Biochemist: The target is a gamma-butyrobetaine hydroxylase-like domain-containing protein from Ferrovibrio sp.: MLLAMAAAAVQPDFSGADAPDEIILGDDGRRLELRFPDDAGLAVDADTLRAACRCAWCTKAKVEGAFPGGFSGLRITQIRPIGTYAVNLHFSDGHDRGVFPWSYLRQIAAPGG

The starting antibody Fv, numbered sequentially along each chain, is: VH: QVQLVQSGAEVKKPGSSVKVSCKASGGTSSSYQFSWVRQAPGQGLEWMGWILSGLGTVNYAQKFQGRVIITADESSNTAYMELNSLKSEDTAVYYCAKDGVDSPGGIILPLHFRFSIWGQGTMVTVSS VL: DIVLTQTPLSLPVSLGDQASISCRSSQSLLHSNGSTYLHWYLQKPGQSPKLLIYKVSNRASGVPDRFSGSGSGTDFTLKISRVEAEDLGVYFCSQALSWESITFGAGTKLELK

Structure prediction before any mutation:
């Protein structure tokens, strides 16, 4: 059980392999869209992205049971590229610590949610 | 189609500052990514930095870090480049440039940095 | 910073000649997402630069098919199948492997013999 769980917790991929050609912020800041070199795209709303934040503060809150049950009506207020592998997003609730690797954005947007 | 129109030529003394404007018109996006590129007489092109005007996100070329300030006024779709502590080697034509992609009401950050639209250029002459 | 070296620095031609301009990068420009962000510009005398080719081989809107781009990794070529008078000027390559540092080649002047 622990070995299987440890194997499932494989280190995140920080490569730029899933990097888009364009980032589009639509719906008055409520939707992040990515367009990729093969013309495929994805879109994720700001509330979903905020809920999926893995920064140290959010991780601690989730472990301690203090993370909010949901978010509503949030807007993305800043987009800041991080090297070639991620983007820092700021949200209208004042949260500015979220760093989202491109591979993680694809996971967040994957069907099955 | 989006057009970029820059402010007029400037003559400056060493040690002073210059602020060049670049106005975007004819597009439907709420804001734009603007890059600043300069060209000394008879020389090549040198990227200085970019701004995403609606959000104020900036990135500066390492060479200009600490001397350049790039700002924007979203309401007028105008970007500004200010270069401080001018020296004679700062004599150049200063261009603003952007990609041609336009998205009604949206904010686009193109990460390929192809510059399909250029302003007419602003000559800045620094002489004692 | 990634250095782009263009050869030749000056290319004298007669109208109707084929012309070939080289751009060599100090490191591979292949992005981990599979794209190569290498672009070509023409600056005619007294004018702003004009985009010709983007992402190695894609002609920009309105660019005649006598212009073609090719290459990969560190070595790239711009070709003009039959030079016309309007093609005279300085050609620059550029790279954007990292959105934090965009660089240009020093230019190749295409001029009449």

Structural biologist: Every structure and binding outcome here is computed from modelled complexes, not measured.

Biochemist: What happens with heavy-chain p.Ile107Phe and light-chain p.Ser98Thr?

Structural biologist: Ile107 lies against target Leu25, their backbones hydrogen-bonded, while Ser98 grazes target Thr84. The mutant is predicted to bind worse than the start, which remains our reference. Both new residues keep those contacts, but packing on target Arg80, Pro81 and Trp102 is lost elsewhere, perhaps through a small shift.

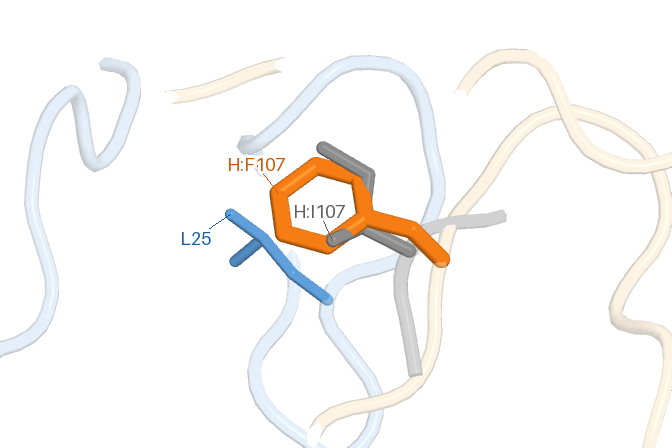
Heavy-chain p.Ile107Phe beside target Leu25, with the old side chain gray, the new orange and target residues blue. Here and below, any dashes link polar atoms that lie close in one sampled model; the description keeps to bonds found in a majority of the models.

Biochemist: And heavy-chain p.Ile108Thr with p.Leu111Gly?

Structural biologist: In CDR-H3, Ile108 rests on target Ile24; Leu111 covers target Pro20, Asp21 and Ile23 and bonds to Asp21's backbone. The pair is predicted to weaken binding greatly. Thr108 only brushes target Ile23 and Gly111 makes no steady contact, so lost hydrophobic burial is the likely cost.

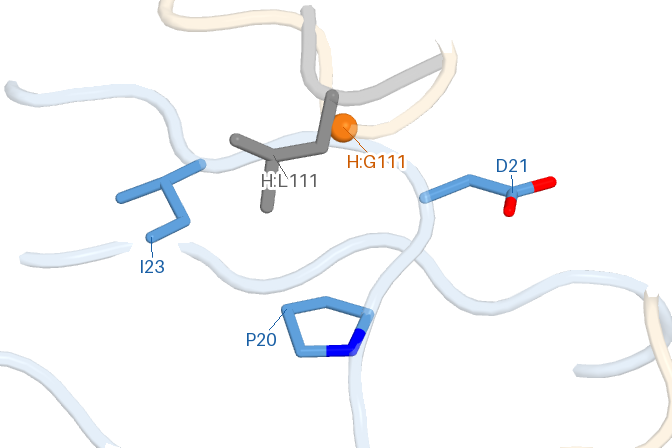
Heavy-chain p.Leu111Gly with target Pro20, Asp21 and Ile23.

Biochemist: How about heavy-chain p.Ile107Val and p.Leu111Gln, plus light-chain p.Ser98Asp?

Structural biologist: These residues meet target Leu25, the Pro20–Ile23 patch and Thr84, respectively. This mutant is predicted to bind far worse. Backbone bonds survive and Asp98 reaches Thr84, but Val107 stops packing on Leu25, and Gln111 leaves the patch for target Trp102. A polar amide may suit that largely nonpolar spot poorly.

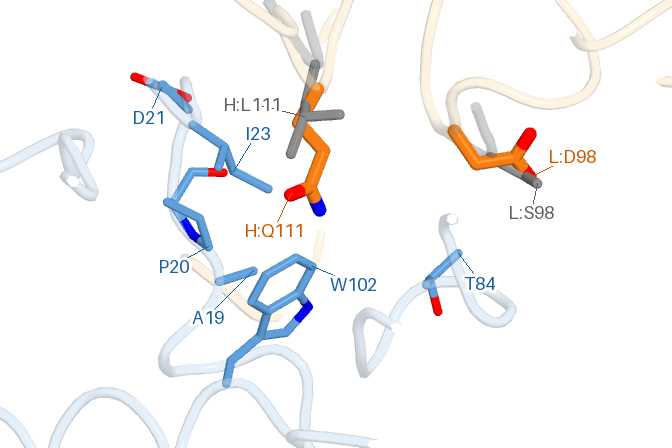
Heavy-chain p.Leu111Gln and light-chain p.Ser98Asp near target Pro20, Asp21, Ile23, Thr84 and Trp102.

Biochemist: Take heavy-chain p.Ile107Val and p.Leu109Tyr with light-chain p.Glu100Arg.

Structural biologist: Ile107 sits on target Leu25, Leu109 packs and pairs backbones with target Ile23, and Glu100 skims target Gly83. Binding is predicted to weaken sharply. Tyr109 additionally reaches target Ile79, while Arg100 has no steady partner. CDR-H2 loses contacts along target Ile79–Pro81, possibly crowded by the ring.

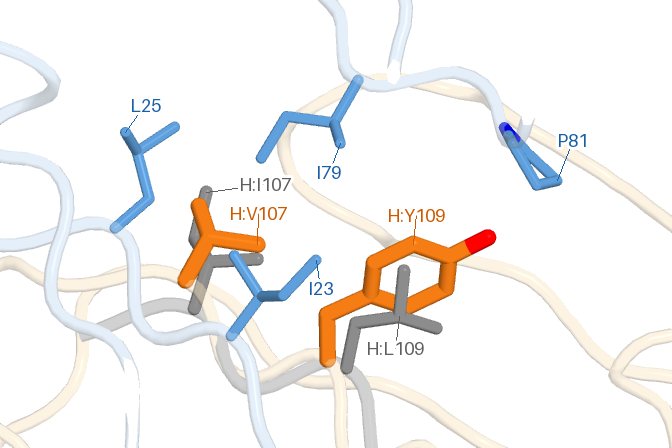
Heavy-chain p.Leu109Tyr and p.Ile107Val with target Ile23, Leu25, Ile79 and Pro81.

Biochemist: What about heavy-chain p.Ser53Thr and p.Gly106Val with light-chain p.Ser32Gly?

Structural biologist: Ser53 has no steady contact, Gly106 grazes target Leu25, and Ser32 hydrogen-bonds to the backbone of target Gly16 and Ala17. The mutant is predicted to bind better and becomes the reference. Val106 packs on target Ile24 and Gly26, plausibly adding hydrophobic burial. Gly32 loses its bonds, but light-chain Asn33 gains one to Gly16; Thr53 stays clear. No swap earns the credit alone.

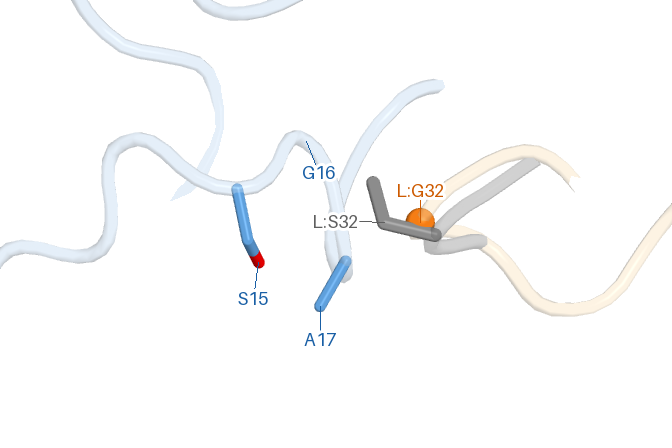
Light-chain p.Ser32Gly beside target Ser15, Gly16 and Ala17.

Biochemist: Next, heavy-chain p.Leu55Tyr and p.Val106Trp?

Structural biologist: Leu55, in CDR-H2, nestles among target Leu25, Thr77, Gln78 and Ile79; Val106 covers target Ile24 and Gly26. The swaps are predicted to weaken binding considerably. Trp106 touches more residues, but Tyr55 loses Gln78 and Ile79, and heavy-chain Thr57 loses its Gln78 hydrogen bond. The rings may be too bulky.

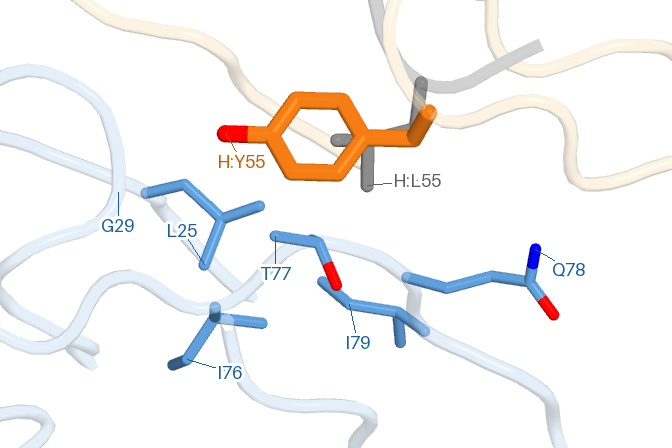
Heavy-chain p.Leu55Tyr with target Leu25, Thr77, Gln78 and Ile79.

Biochemist: And heavy-chain p.Ile108Tyr, p.Leu109Tyr and p.Leu111Ile?

Structural biologist: Ile108 lies on target Glu22 and Ile24, Leu109 pairs with target Ile23, and Leu111 now contacts target Trp102 besides its patch. The result is predicted to bind much worse. Tyr109 gains a hydrogen bond to target Ile79, but Tyr108 loses Ile24, and Ile111 loses target Pro20, Trp102 and the Asp21 backbone bond. Shape seems to matter alongside hydrophobicity.

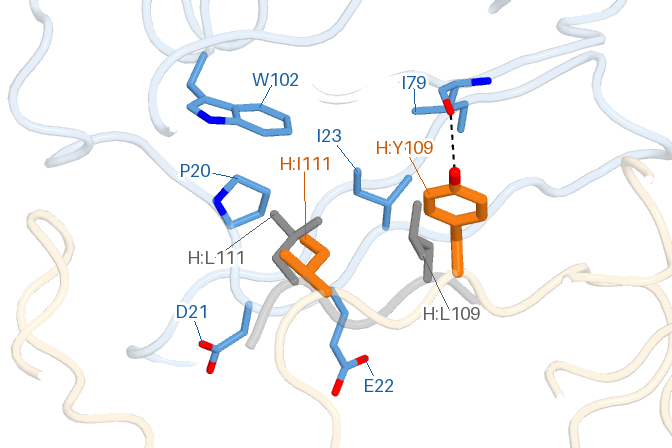
Heavy-chain p.Leu111Ile and p.Leu109Tyr near target Pro20, Asp21, Ile23, Ile79 and Trp102.

Biochemist: Consider heavy-chain p.Ile107Ser and p.Leu111Asn with light-chain p.Ser98Asp.

Structural biologist: Ile107 and Leu111 pack and bond at target Leu25 and Asp21; Ser98 skims target Thr84. The combination is predicted to weaken binding severely. Its placement is too uncertain to read contacts, though making two hydrophobic anchors polar could explain it.

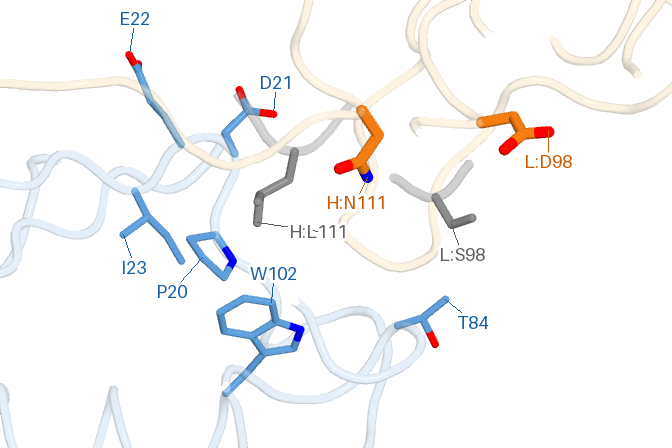
Heavy-chain p.Leu111Asn and light-chain p.Ser98Asp near target Pro20, Asp21, Ile23, Thr84 and Trp102.

Biochemist: What of heavy-chain p.Leu111Tyr with light-chain p.Gly32Arg?

Structural biologist: Leu111 sits between target Pro20, Ile23 and Trp102, and Gly32 brushes target Ser15–Ala17. This one is predicted to bind far worse. Again no reliable arrangement emerges, so crowding by either larger side chain is only a guess.

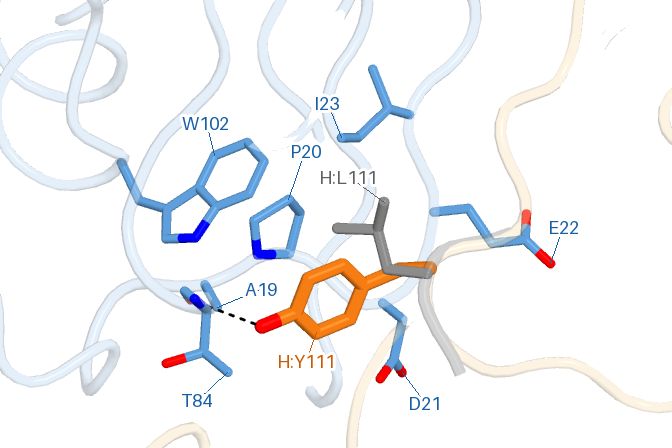
Heavy-chain p.Leu111Tyr near target Pro20, Asp21, Ile23 and Trp102.

Biochemist: And heavy-chain p.Leu111Ser with light-chain p.Ser35Gln?

Structural biologist: Leu111 fills that same hollow, while Ser35 grazes target Pro37. Binding is predicted to weaken greatly. Gln35 packs on Pro37, but Ser111 holds only target Asp21. CDR-H3 slips, with heavy-chain Val106 replacing Ile107 as target Leu25's backbone partner, which suggests position 111 helps keep the loop in register.

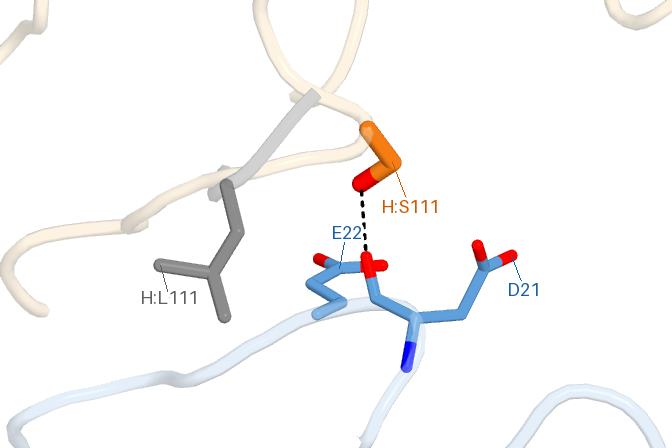
Heavy-chain p.Leu111Ser near target Asp21 and Glu22, with the old binder laid onto the new pose.

Biochemist: How does heavy-chain p.Leu109Phe fare with light-chain p.Asn33Tyr and p.Ser98Tyr?

Structural biologist: Leu109 pairs with target Ile23, Asn33 bonds to the backbone of target Gly16 and Ala19, and Ser98 skims target Thr84. The mutant is predicted to bind worse. All three rings find packing, and Tyr33 hydrogen-bonds to target Arg106. Losing Asn33's bonds and light-chain Lys55's salt bridge with target Asp21 may outweigh that.

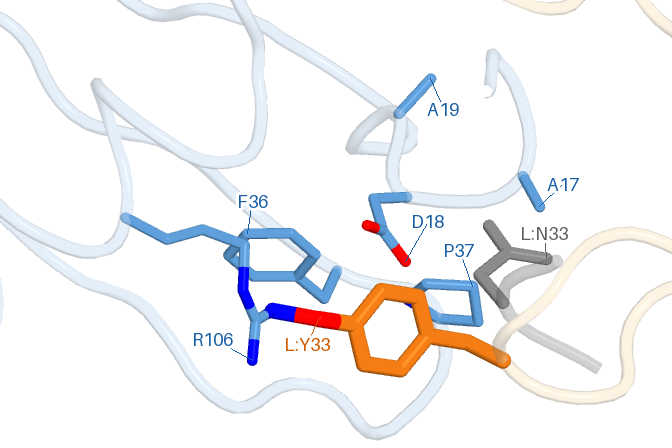
Light-chain p.Asn33Tyr near target Asp18, Phe36, Pro37 and Arg106, with the old binder laid onto the new pose.

Biochemist: What about heavy-chain p.Val101Asn and p.Leu111Val?

Structural biologist: Val101 brushes target Glu22; Leu111 contacts target Pro20, Asp21, Ile23 and Trp102. These swaps are predicted to strengthen binding, giving a new reference. Val111 keeps all of leucine's contacts, and Asn101 hydrogen-bonds to Glu22. An amide probably suits that carboxylate, while valine still fits the hollow.

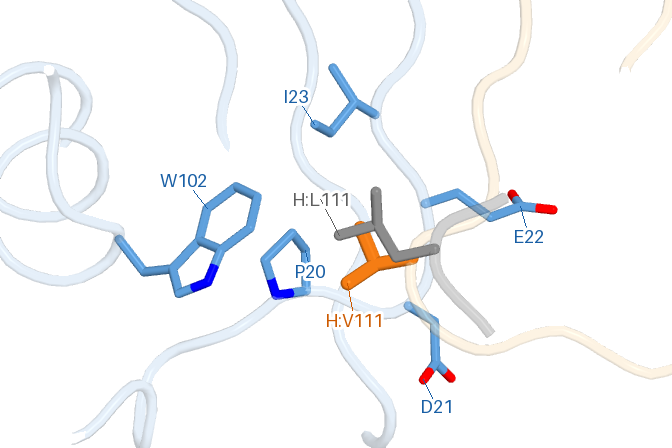
Heavy-chain p.Leu111Val with target Pro20, Asp21, Ile23 and Trp102.

Biochemist: Take light-chain p.Asn33Ile, p.Trp99Phe and p.Glu100His.

Structural biologist: Asn33 bonds to target Ala17 and Ala19. Trp99 contacts target Ile23, Pro81, Val87 and Trp102 and hydrogen-bonds to target Gly83, where Glu100 rests. The trio is predicted to bind worse. His100 keeps Gly83, but Ile33 disengages and Phe99 retains only Pro81 and Trp102. Neither of those side chains can donate a hydrogen bond, a likely cost.

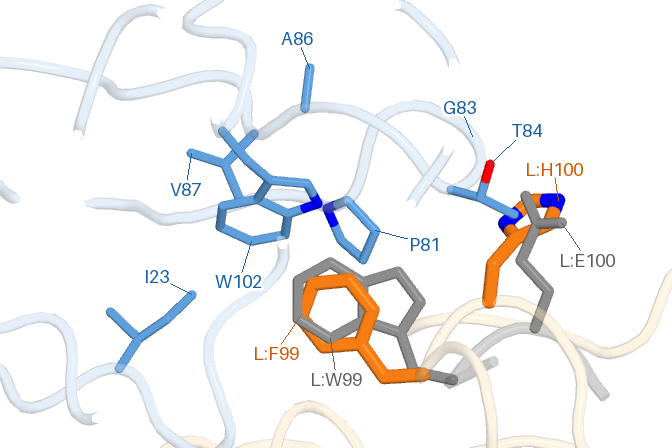
Light-chain p.Trp99Phe and p.Glu100His near target Ile23, Pro81, Gly83, Val87 and Trp102.

Biochemist: And heavy-chain p.Val58Thr, p.Gly100Asp and p.Pro110Thr?

Structural biologist: Val58 and Gly100 lack steady contacts; Pro110 grazes target Asp21 and Glu22. The mutant is predicted to bind better and takes over as reference. The new residues hardly touch the target, so their own contacts don't explain it. Perhaps the loops settle differently: heavy-chain Thr57, Leu109 and His112 gain packing on target Pro81, Ile79 and Asp21, respectively.

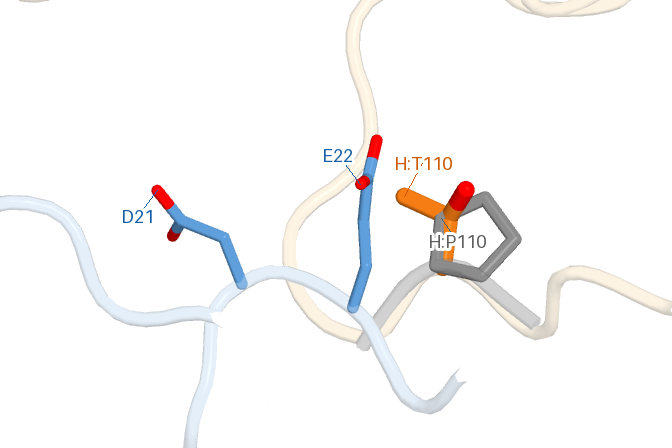
Heavy-chain p.Pro110Thr beside target Asp21 and Glu22.

Biochemist: What happens with heavy-chain p.Gln33Asp, p.Thr58Val and p.Asn101Val?

Structural biologist: Gln33 has no steady contact, Thr58 skims target Pro81, and Asn101 bonds to target Glu22. Together the swaps are predicted to weaken binding substantially. Val101 touches Glu22 without bonding, Asp33 and Val58 stay clear, and packing on target Ile79 and Pro81 diminishes. The missing bond probably contributes, though no swap is isolated.

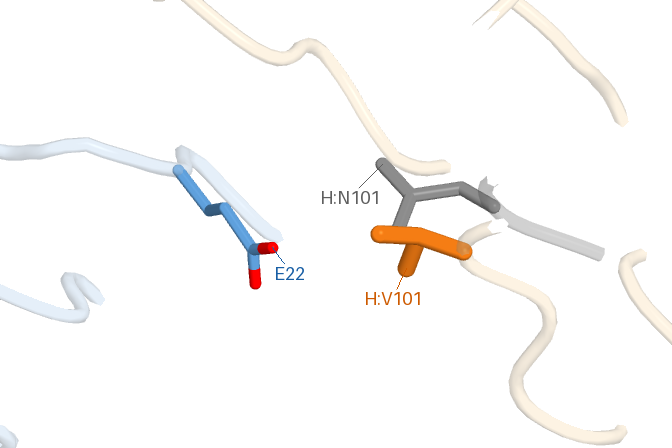
Heavy-chain p.Asn101Val beside target Glu22.

Biochemist: Which design comes out best?

Structural biologist: The one carrying heavy-chain p.Ser53Thr, p.Val58Thr, p.Gly100Asp, p.Val101Asn, p.Gly106Val, p.Pro110Thr and p.Leu111Val, plus light-chain p.Ser32Gly. It has a confidently modelled interface and is predicted to bind far better than the start: VH: QVQLVQSGAEVKKPGSSVKVSCKASGGTSSSYQFSWVRQAPGQGLEWMGWILTGLGTTNYAQKFQGRVIITADESSNTAYMELNSLKSEDTAVYYCAKDDNDSPGVIILTVHFRFSIWGQGTMVTVSS VL: DIVLTQTPLSLPVSLGDQASISCRSSQSLLHGNGSTYLHWYLQKPGQSPKLLIYKVSNRASGVPDRFSGSGSGTDFTLKISRVEAEDLGVYFCSQALSWESITFGAGTKLELK

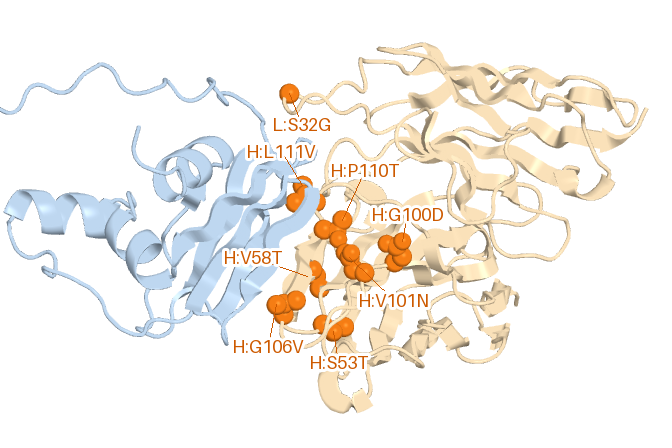
The whole final complex, with the target pale blue, the binder pale orange and side chains differing from the start as orange spheres.

Biochemist: So what does this target want?

Structural biologist: The predictions favor a CDR-H3 that pairs backbones with the target's Asp21–Leu25 strand through heavy-chain 107, 109 and 111, with aliphatic side chains at 106–109 and valine or leucine at 111. Heavy-chain Leu55, Thr57 and light-chain Trp99 hold the target's Gln78–Gly83 stretch. Polar sites favor polar partners: heavy-chain Asn101 for target Glu22, light-chain Tyr37 and Lys55 for target Asp21, and light-chain Asn33 for the target's Ala19 backbone.

With the caveat that swaps always come in groups, the predictions argue against aromatics at heavy-chain 55 and 106–109, glycine, polar or aromatic residues at 111, and trading established hydrogen bonds for bulk.